# Designing a minibinder for a Salix phosphotransfer protein

The target is a histidine-containing phosphotransfer protein from Salix, or possibly one domain of it.

Target sequence: MASTPLRQQLSIMRQSLFDEGIQDHEQVSYLETLENEDDPDFIENVFTLFLRDSTRYIDSIEKAFETSPVDYPIMERMMYGLKGSSASIGASKINVETNTLRNFFHDGDMESKASLQKLNAEHANFKEKLVVYVGVILSL

Starting binder sequence: MDKKLEKIIEYDLKNAPYIGKDEAIDRLVFYLKVIFKSDDTDKLRKIVYDVFDKVPDDEPPEELFKKLYLYLIEKLKKIAKKKRR

Modelled complex:
């Protein structure tokens, strides 16, 4: 009863992430089935790891893209990591844009830069919302 | 832990025909980083990739699951032992 307003806030935030297409409902529902009394912090740990790793991956991609010549092996490895982590938490927009960047990254031109800019925007938007979501979880 | 890992591997393998082998591998690697608290992404990816590469794509999921699960458990037990020393 004391945590009812916070749980309502979580429910609203969760639903908005689905409605905006930022997270996939089926994948998030699956993640939630993995949390239990033996591992009550599983969702928090998954989302926290994603926040750290996604930031690292994107920073590394940007640096590799600025290298002369472009460090394509590093870009590819970081994009695999970002694709896997975003798929794991159902971060649909980030996952799609990572695939788009993978298709264009050898071009080294306007299409690759536009794709990376969009990936940054989708990541910043999700990160802002996910940080708040995890903060509410921690307040329970 | 063994039940959670089993559930994760089974789910990933059931989805692999629909999401593709590479994504199934990378998703599993992410979960392994959470479960084993490991930041050695390259090592975990190689372990998972080696199992997926050895099992034909057209095999029934049950056989792939069994081989992947047993191999992963064996390798991950070695990692857990090294971290405890």
């Amino acid at each position: 009863m004391a945590s009812t307003p916070l749980r309502q806030q979580l429910s609203i935030m969760r639903q908005s992430l689905f409605d905006e297409g930022i997270q996939d409902h089926e994948q998030v529902s699956y993640l939630e089935t993995l949390e239990n009394e033996d591992d009550p912090d599983f969702i928090e740990n998954v989302f926290t790891l994603f926040l750290r790793d996604s930031t690292r991956y994107i920073d590394s991609i940007e640096k590799a893209f600025e290298t002369s010549p472009v460090d394509y092996p590093i870009m590819e490895r970081m994009m695999y990591g970002l694709k896997g982590s975003s798929a794991s938490i159902g971060a649909s927009k980030i996952n799609v844009e990572t695939n788009t960047l993978r298709n264009f990254f050898h071009d080294g031109d306007m299409e690759s830069k536009a794709s990376l800019q969009k990936l940054n925007a989708e990541h910043a938007n999700f990160k802002e919302k996910l940080v708040v979501y995890v903060g509410v979880i921690l307040s329970l | 832990m063994d039940k959670k890992l089993e559930k994760i591997i089974e789910y990933d393998l059931k989805n692999a025909p629909y999401i593709g082998k590479d994504e199934a591998i990378d998703r599993l690697v992410f979960y392994l980083k959470v479960i084993f608290k490991s930041d050695d992404t390259d090592k975990l990816r190689k372990i998972v990739y080696d199992v997926f590469d050895k099992v034909p794509d057209d095999e029934p999921p049950e056989e792939l699951f069994k081989k992947l699960y047993l191999y992963l458990i064996e390798k991950l037990k070695k990692i857990a032992k090294k971290k405890r020393r």

All structures here are predicted, and every binding outcome is computed from their interfaces rather than measured.

## Helix 2 and the following loop

Trial 1 changes the binder by Asp26→Asn/Phe30→Glu/Asp39→Ile. Asp26 grazes the target's Tyr80 and Gly84, Phe30 fills a largely hydrophobic pocket (Val46, Leu49, Phe50, Ser85, Ser88, Ile89), and the binder's Asp39 forms salt bridges with the target's Arg52 and Arg56. The variant ranks far worse than the parent sequence, meaning the best design so far. Its pose shifts, and of the new residues only Glu30 holds a contact, with the target's Leu49. A charge probably suits the pocket poorly, and isoleucine cannot form salt bridges.

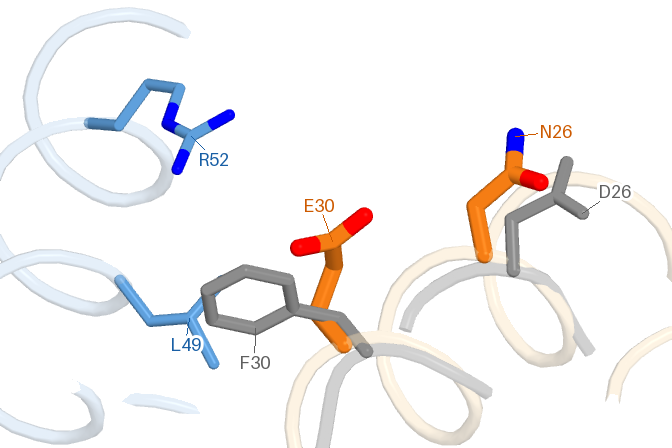
Phe30→Glu/Asp26→Asn near the target's Leu49 and Arg52, with the parent overlaid on the variant; old side chains are gray, new ones orange and target residues blue. Each close-up shows one of several predicted models, with close polar atoms joined by dashes; a bond that most other predictions lack is treated as absent in the text.

Trial 2 makes Phe30→Leu/Tyr31→His/Thr41→Ile. Beside the pocket residue Phe30, the binder's Tyr31 hydrogen-bonds to the target's Gln27 and Ser88 backbone and packs against its Leu31; Thr41 has no stable contact. Computed binding goes down sharply, and no reliable pose emerges. Shrinking both neighboring aromatics may leave too little surface to seat helix 2.

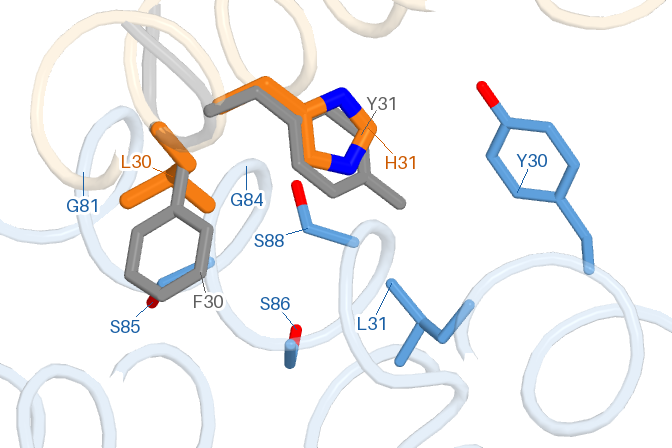
Phe30→Leu/Tyr31→His, overlaid on the parent pose, near the target's Leu31, Ser85 and Ser88.

Trial 3 combines Lys7→Arg/Arg27→Val/Phe30→Gln. Besides the pocket position, this involves Lys7, which contacts the target's Thr33 and Leu34, and Arg27, which contacts its Gln27, Ala87 and Ser88. Predicted affinity is about the same, and the parent stays. Arg7 keeps a hydrogen bond to Thr33, Val27 packs on Ala87 and Ser88, and Gln30 hydrogen-bonds to the target's Ser85. That bond may offset lost packing, so an aromatic ring appears dispensable in this combination.

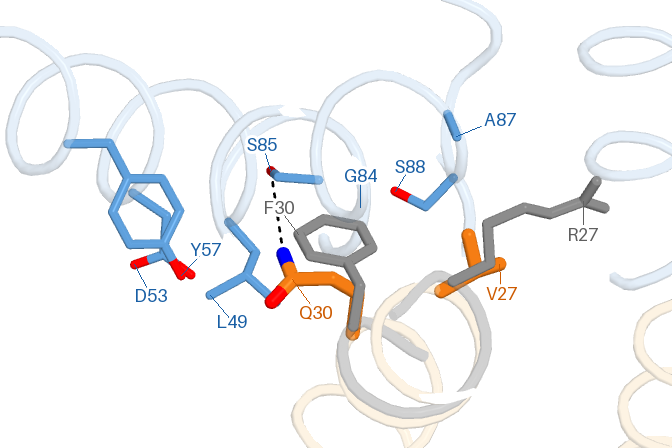
Phe30→Gln/Arg27→Val with the target's Ser85, Ala87 and Ser88.

Trial 4 introduces Tyr31→Thr/Val34→Phe/Arg45→Lys. Tyr31 spans the target's Gln27, Leu31 and Ser88, Val34 rests on its Phe42, Asn45, Val46 and Leu49, and Arg45 brushes its Tyr80. The predicted effect is negative. Thr31 holds only Ser88, Phe34 trades Phe42 and Asn45 for the target's Ile89, and Lys45 packs on Tyr80. Threonine seems too short to replace tyrosine, though the bulkier Phe34 may share responsibility.

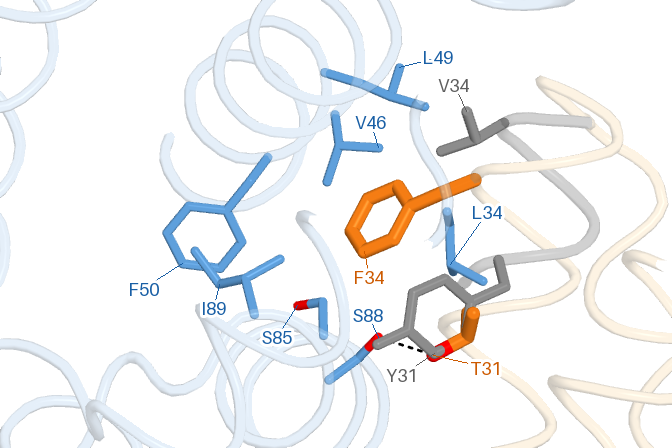
Val34→Phe/Tyr31→Thr beside the target's Val46, Leu49, Ser88 and Ile89.

## The flanking helices and charged edges

Trial 5 makes Lys4→Gln/Tyr11→Gln/Asp42→Glu. In helix 1, Lys4 forms a salt bridge with the target's Asp39, packs on its Phe42 and hydrogen-bonds to its Leu34 backbone, while Tyr11 lies against its Tyr30. Asp42, in helix 3, pairs with the target's Arg77. This variant ranks better and becomes the parent sequence. Gln4 keeps the backbone bond, hydrogen-bonds to Asp39 and adds packing on Leu34. Gln11 still meets Tyr30, while Glu42 only skims Arg77. Glutamine's amide, which both donates and accepts hydrogen bonds, may suit the loop around the target's Asp39, but no change is tested alone.

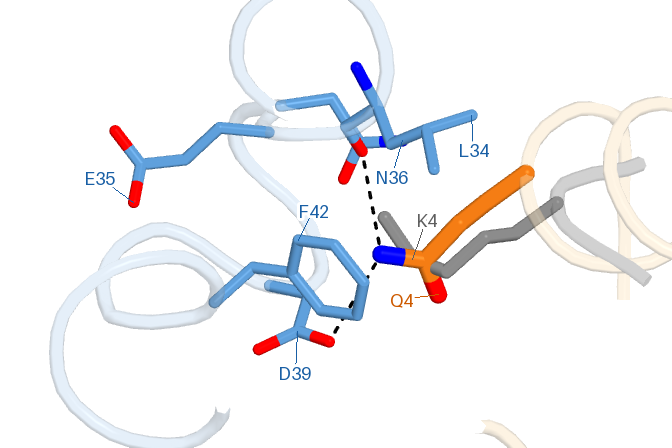
Lys4→Gln with the target's Leu34, Asp39 and Phe42.

Trial 6 tests Lys7→Glu/Glu42→Arg/Arg45→Tyr. Lys7 hydrogen-bonds to the target's Thr33 and packs on its Leu34, Glu42 lies near its Arg77, and Arg45 now has no steady partner. Predicted affinity is much lower. Glu7 retains only Leu34, Arg42 makes no lasting contact, and Tyr45 grazes the target's Tyr80. The lost hydrogen bond and a positive charge near Arg77 are both plausible costs.

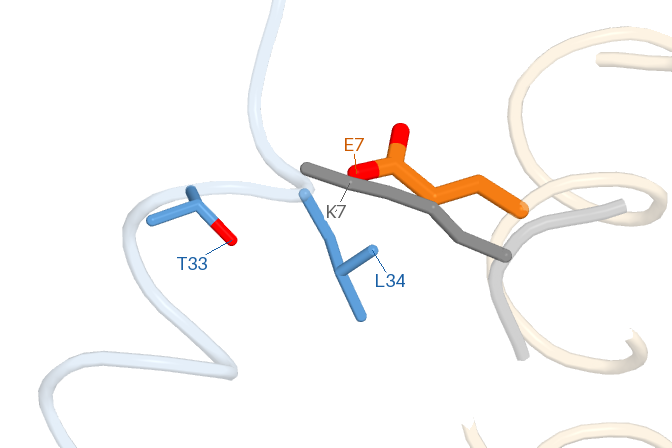
Lys7→Glu beside the target's Thr33 and Leu34.

In trial 7 the changes are Ile8→Thr/Asp22→Arg/Glu42→Ile. Ile8 packs on the target's Leu34, while Asp22 and Glu42 lightly touch its Tyr80 and Arg77, respectively. Computed binding goes down steeply. Thr8 hardly reaches Leu34, Ile42 has no partner, and the binder's Asp39 loses the target's Arg56. Arg22 does pack on Tyr80, but this apparently cannot repay the losses.

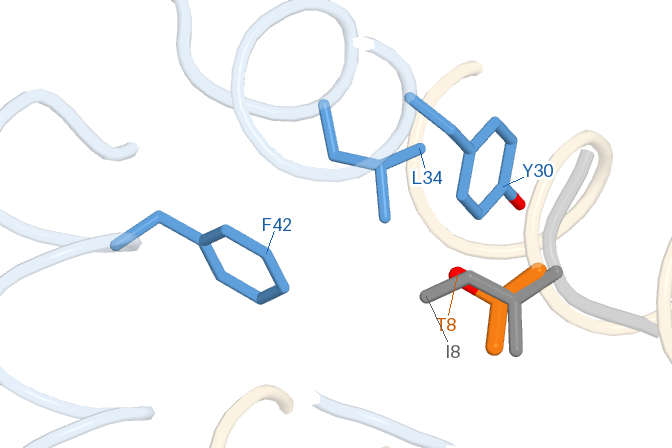
Ile8→Thr near the target's Tyr30, Leu34 and Phe42.

Trial 8 applies Phe30→Leu/Lys33→Met/Arg45→Tyr. Phe30 occupies the pocket, Lys33 forms a salt bridge with the target's Asp53 while lying near its Arg52, and Arg45 is free of stable contacts. The design ranks far worse, with no dependable pose. Methionine cannot pair with Asp53, and leucine offers neither phenylalanine's broad surface nor glutamine's hydrogen bond, so both may contribute.

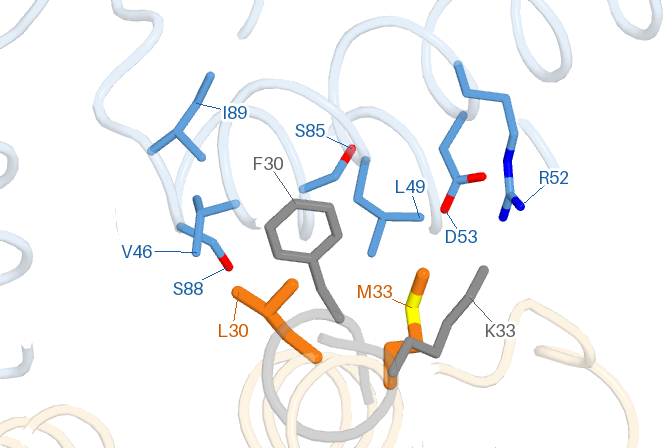
Phe30→Leu/Lys33→Met, overlaid on the parent pose, near the target's Leu49, Arg52 and Asp53.

Trial 9 brings Lys7→Asn/Asp39→Lys/Glu42→Asp. Lys7 holds the target's Thr33 and Leu34, the binder's Asp39 pairs with the target's Arg52 and Arg56, and Glu42 skims its Arg77. The predicted effect is strongly negative. Asn7 merely brushes the target's Tyr30, and neither Lys39 nor Asp42 finds a steady partner. Turning an acid into a base opposite arginines probably replaces attraction with repulsion.

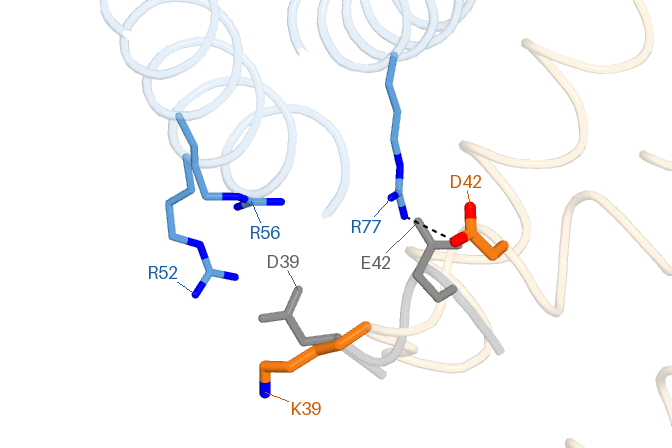
Asp39→Lys/Glu42→Asp with the target's Arg52, Arg56 and Arg77.

## The start of helix 2 and the rim

Trial 10 replaces acidic residues through Glu23→Asp/Asp26→Arg/Asp39→Gln. Glu23 forms a salt bridge with the target's Lys83, Asp26 lies loosely by its Tyr80 and Gly84, and the binder's Asp39 engages its Arg52 and Arg56. Predicted affinity is far lower, and the binder's placement is uncertain. Shortening one acid and removing the others likely weakens the match to these basic target residues.

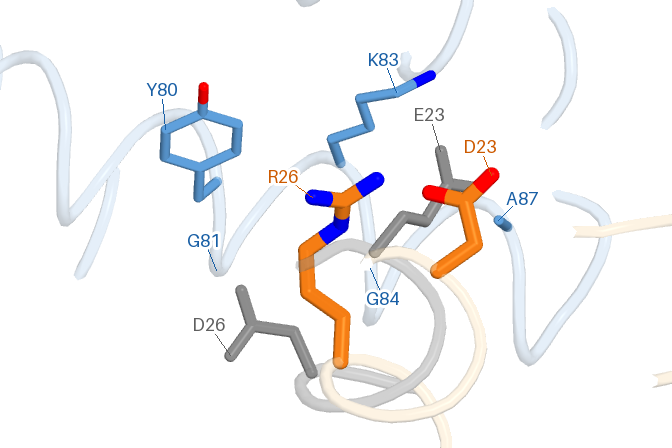
Glu23→Asp/Asp26→Arg, overlaid on the parent pose, near the target's Tyr80, Lys83 and Gly84.

Trial 11 makes Asp22→Met/Arg27→Met/Asp58→Met. Asp22 grazes the target's Tyr80, Arg27 in this parent packs only on its Ala87, and the loop residue Asp58 has no stable contact. Computed binding goes up, and these changes join the parent sequence. Met27 spreads over the target's Gly84, Ala87 and Ser88, with a backbone hydrogen bond to Ser88, and the binder's Lys7 gains packing on the target's Tyr30. A flexible nonpolar chain plausibly suits a surface of such small residues. Met22 and Met58 make no steady contacts, although indirect contributions remain possible.

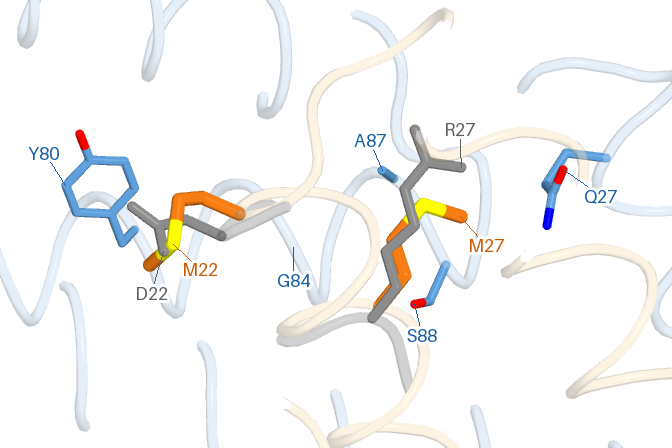
Arg27→Met/Asp22→Met with the target's Tyr80, Gly84, Ala87 and Ser88.

Trial 12 tries Lys7→Arg/Asp26→Asn/Thr41→Asp. Lys7 now touches the target's Tyr30, Thr33 and Leu34, Asp26 skims its Tyr80 and Gly84, and Thr41 has no regular partner. The variant ranks worse. Arg7 keeps Thr33 and Leu34 but leaves Tyr30, Asn26 packs on Tyr80, and Asp41 grazes the target's Arg56 and Tyr57. The binder's Asp39 loses its salt bridge to Arg56, which may matter more than Arg7, a residue tolerated in trial 3.

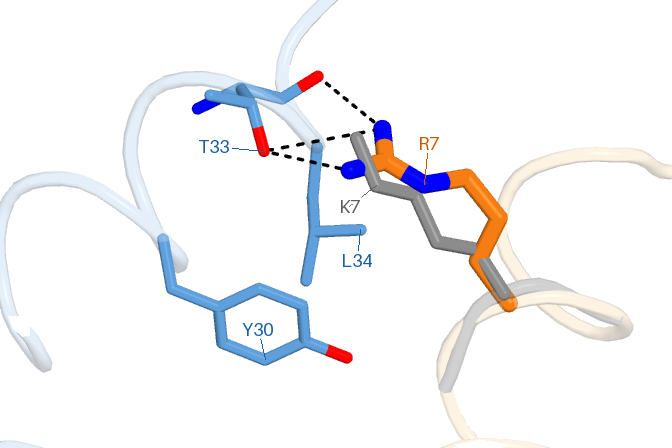
Lys7→Arg beside the target's Tyr30, Thr33 and Leu34.

## Helix 1 and its neighbors in helix 2

Trial 13 introduces Ile8→Tyr/Glu23→Trp/Tyr31→Trp. Ile8 meets the target's Leu34, Glu23 its Lys83 and Ala87, and Tyr31 its Gln27, Leu31 and Ser88. Computed binding goes down greatly, and no trustworthy pose is found. The large rings may crowd the interface, while removing both the acid facing Lys83 and Tyr31's hydroxyl.

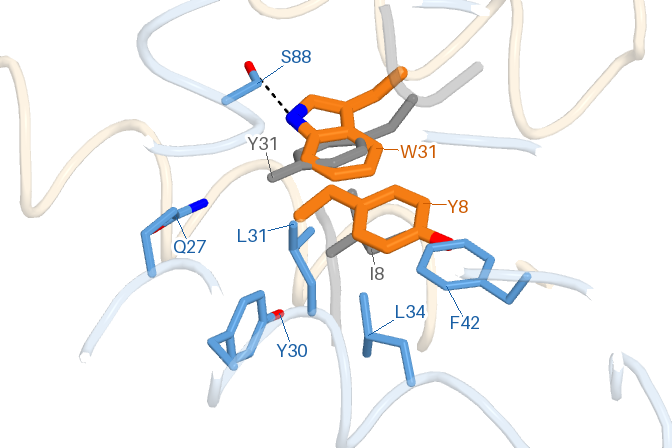
Tyr31→Trp/Ile8→Tyr near the target's Gln27, Leu31, Leu34 and Ser88.

Trial 14 consists of Gln4→Arg/Asp26→Glu/Pro56→Lys. Gln4 hydrogen-bonds to the target's Asp39 and Leu34 backbone, Asp26 brushes its Tyr80 and Gly84, and the loop residue Pro56 has no steady contact. Predicted affinity is lower. Arg4 forms a salt bridge with the target's Asp39 but loses the backbone bond, Glu26 packs on the target's Tyr80 and Gly81, and Lys56 stays unengaged. The backbone bond may be worth more than charge pairing, or losing proline may loosen the binder's loop.

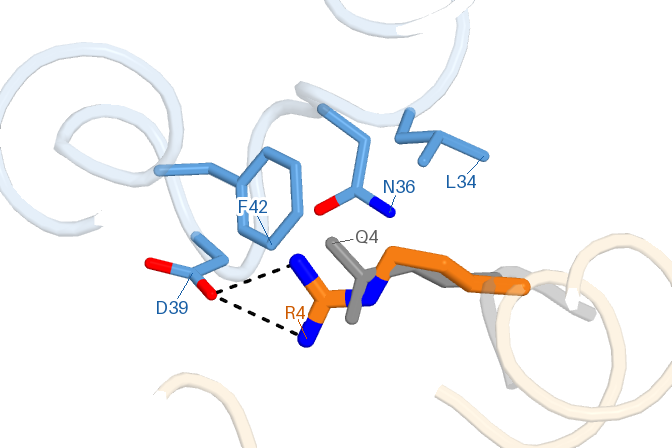
Gln4→Arg with the target's Leu34, Asp39 and Phe42.

Trial 15 reworks helix 1 with Lys7→Tyr/Ile8→Met/Gln11→Met. Lys7 contacts the target's Tyr30, Thr33 and Leu34, Ile8 its Leu34, and Gln11 its Tyr30. The predicted effect is large and negative. All the new side chains pack on Tyr30, and Met8 also keeps Leu34, but the Thr33 hydrogen bond disappears and the binder's Gln4 leaves the target's Phe42. Nonpolar packing on Tyr30 seems a poor substitute for those interactions.

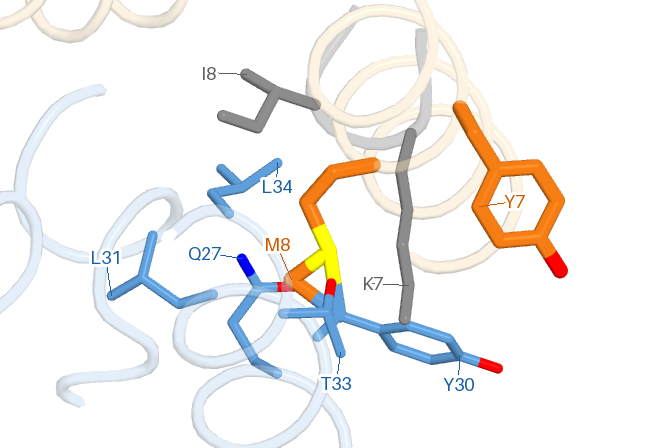
Ile8→Met/Lys7→Tyr near the target's Tyr30, Thr33 and Leu34, with the parent overlaid on the variant.

## The middle of helix 2

Trial 16 makes Met27→Thr/Phe30→Asn/Glu42→Asp. Met27 covers the target's Gly84, Ala87 and Ser88, Phe30 fills the adjacent pocket, and Glu42 just reaches the target's Arg77. The design ranks much worse and lacks a convincing pose. Although Val27 and Gln30 were tolerated together, threonine is more polar than valine and asparagine shorter than glutamine, which may leave this surface poorly covered.

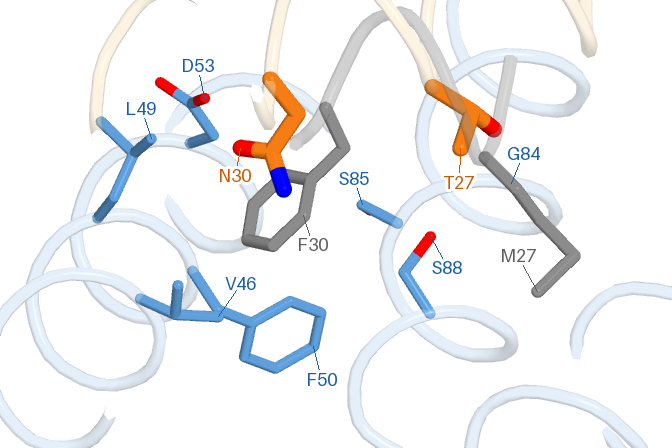
Phe30→Asn/Met27→Thr with the target's Leu49, Gly84, Ser85 and Ser88.

Trial 17 combines Lys7→Arg/Phe30→Leu/Lys33→Met. The original residues contact the target around Thr33, in the pocket and at Asp53, respectively. Predicted affinity is much lower, with no reliable placement. The result echoes trial 8, pointing toward the shared Leu30/Met33 pair without separating its members.

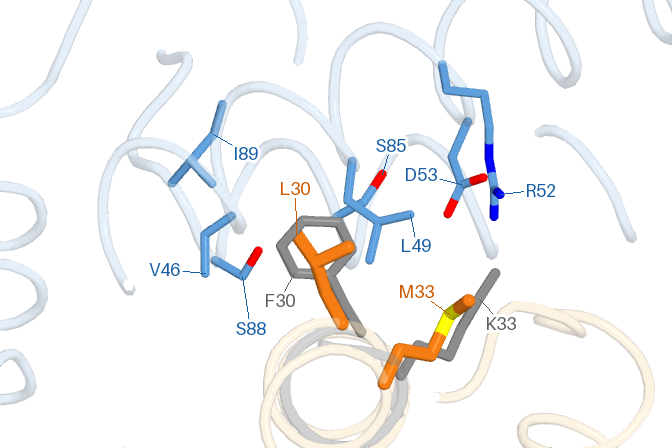
Phe30→Leu/Lys33→Met near the target's Val46, Leu49, Asp53 and Ile89.

Trial 18 tests Ile8→Met/Tyr31→Phe/Lys33→His. Ile8 rests on the target's Leu34, Tyr31 hydrogen-bonds to its Gln27 and Ser88, and Lys33 pairs with its Asp53. Computed binding goes down heavily, leaving the pose unresolved. Phenylalanine lacks tyrosine's hydroxyl, and histidine is shorter than lysine and mostly uncharged, so lost polar interactions are a reasonable explanation.

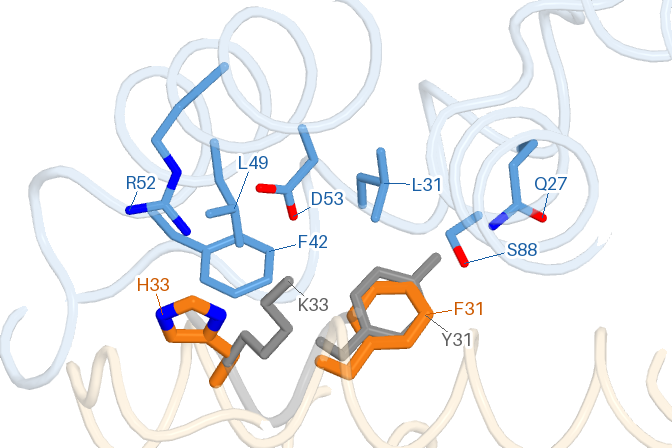
Tyr31→Phe/Lys33→His with the target's Gln27, Asp53 and Ser88.

Trial 19 applies Asp26→Glu/Lys33→Glu/Val34→Ile. Asp26 skims the target's Tyr80 and Gly84, Lys33 pairs with its Asp53, and Val34 nestles among its Phe42, Asn45, Val46 and Leu49. The predicted effect is strongly negative, and no pose is well supported. Glu33 could repel Asp53 despite the nearby Arg52, and isoleucine may overfill valine's site.

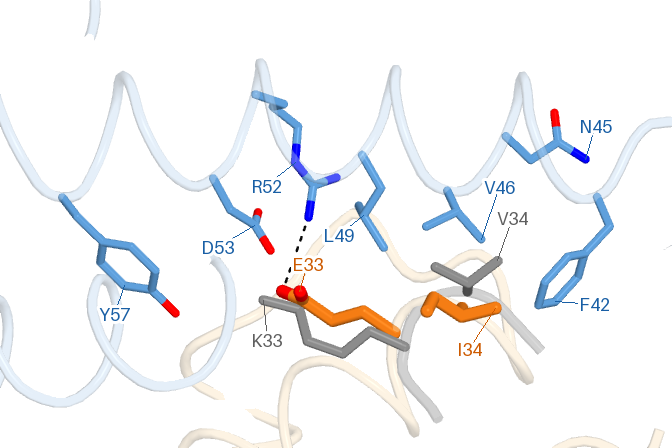
Val34→Ile/Lys33→Glu near the target's Phe42, Val46, Arg52 and Asp53.

## What this target wants

The best design comes from trial 11 and carries Lys4→Gln/Tyr11→Gln/Asp22→Met/Arg27→Met/Asp42→Glu/Asp58→Met. It ranks better than the starting binder, and its interface is predicted with confidence.

Its sequence is: MDKQLEKIIEQDLKNAPYIGKMEAIDMLVFYLKVIFKSDDTEKLRKIVYDVFDKVPDMEPPEELFKKLYLYLIEKLKKIAKKKRR

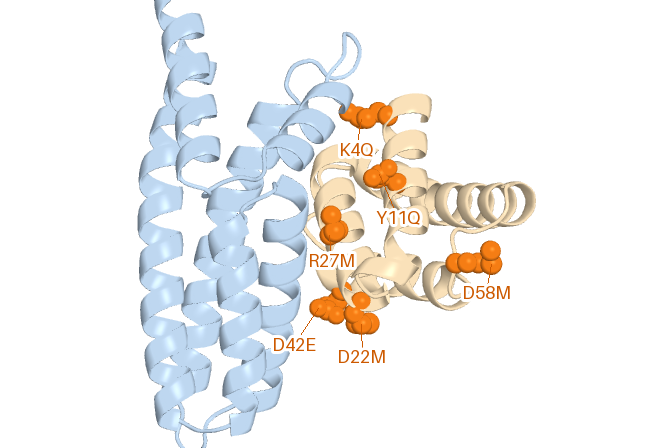
The final complex, with the target pale blue, the binder pale orange and side chains that differ from the start as orange spheres.

Because changes always come in groups, individual preferences remain inferences. The predictions favor a nonpolar core on binder helix 2: flexible Met27 over the target's Gly84, Ala87 and Ser88, Phe30 in the pocket by its Leu49 and Ile89, and compact Val34 against its Phe42 and Val46. Glutamine is the only replacement for Phe30 seen without a predicted loss. The binder's Tyr31 supplies both a ring for the target's Leu31 and a hydroxyl for hydrogen bonding.

Around that core, the predictions favor complementary charges, with the binder's Glu23 facing the target's Lys83, Lys33 facing its Asp53, and Asp39 facing its Arg52 and Arg56. On helix 1 they favor hydrogen-bond donors, Gln4 for the target's Leu34 backbone and Lys7 for its Thr33, with nonpolar Ile8 on Leu34 and Gln11 against the target's Tyr30.

They disfavor removing or reversing the charges at binder positions 23, 33 and 39, replacing Tyr31, enlarging Val34, and giving up helix 1's hydrogen bonds for extra packing on the target's Tyr30 or an added salt bridge.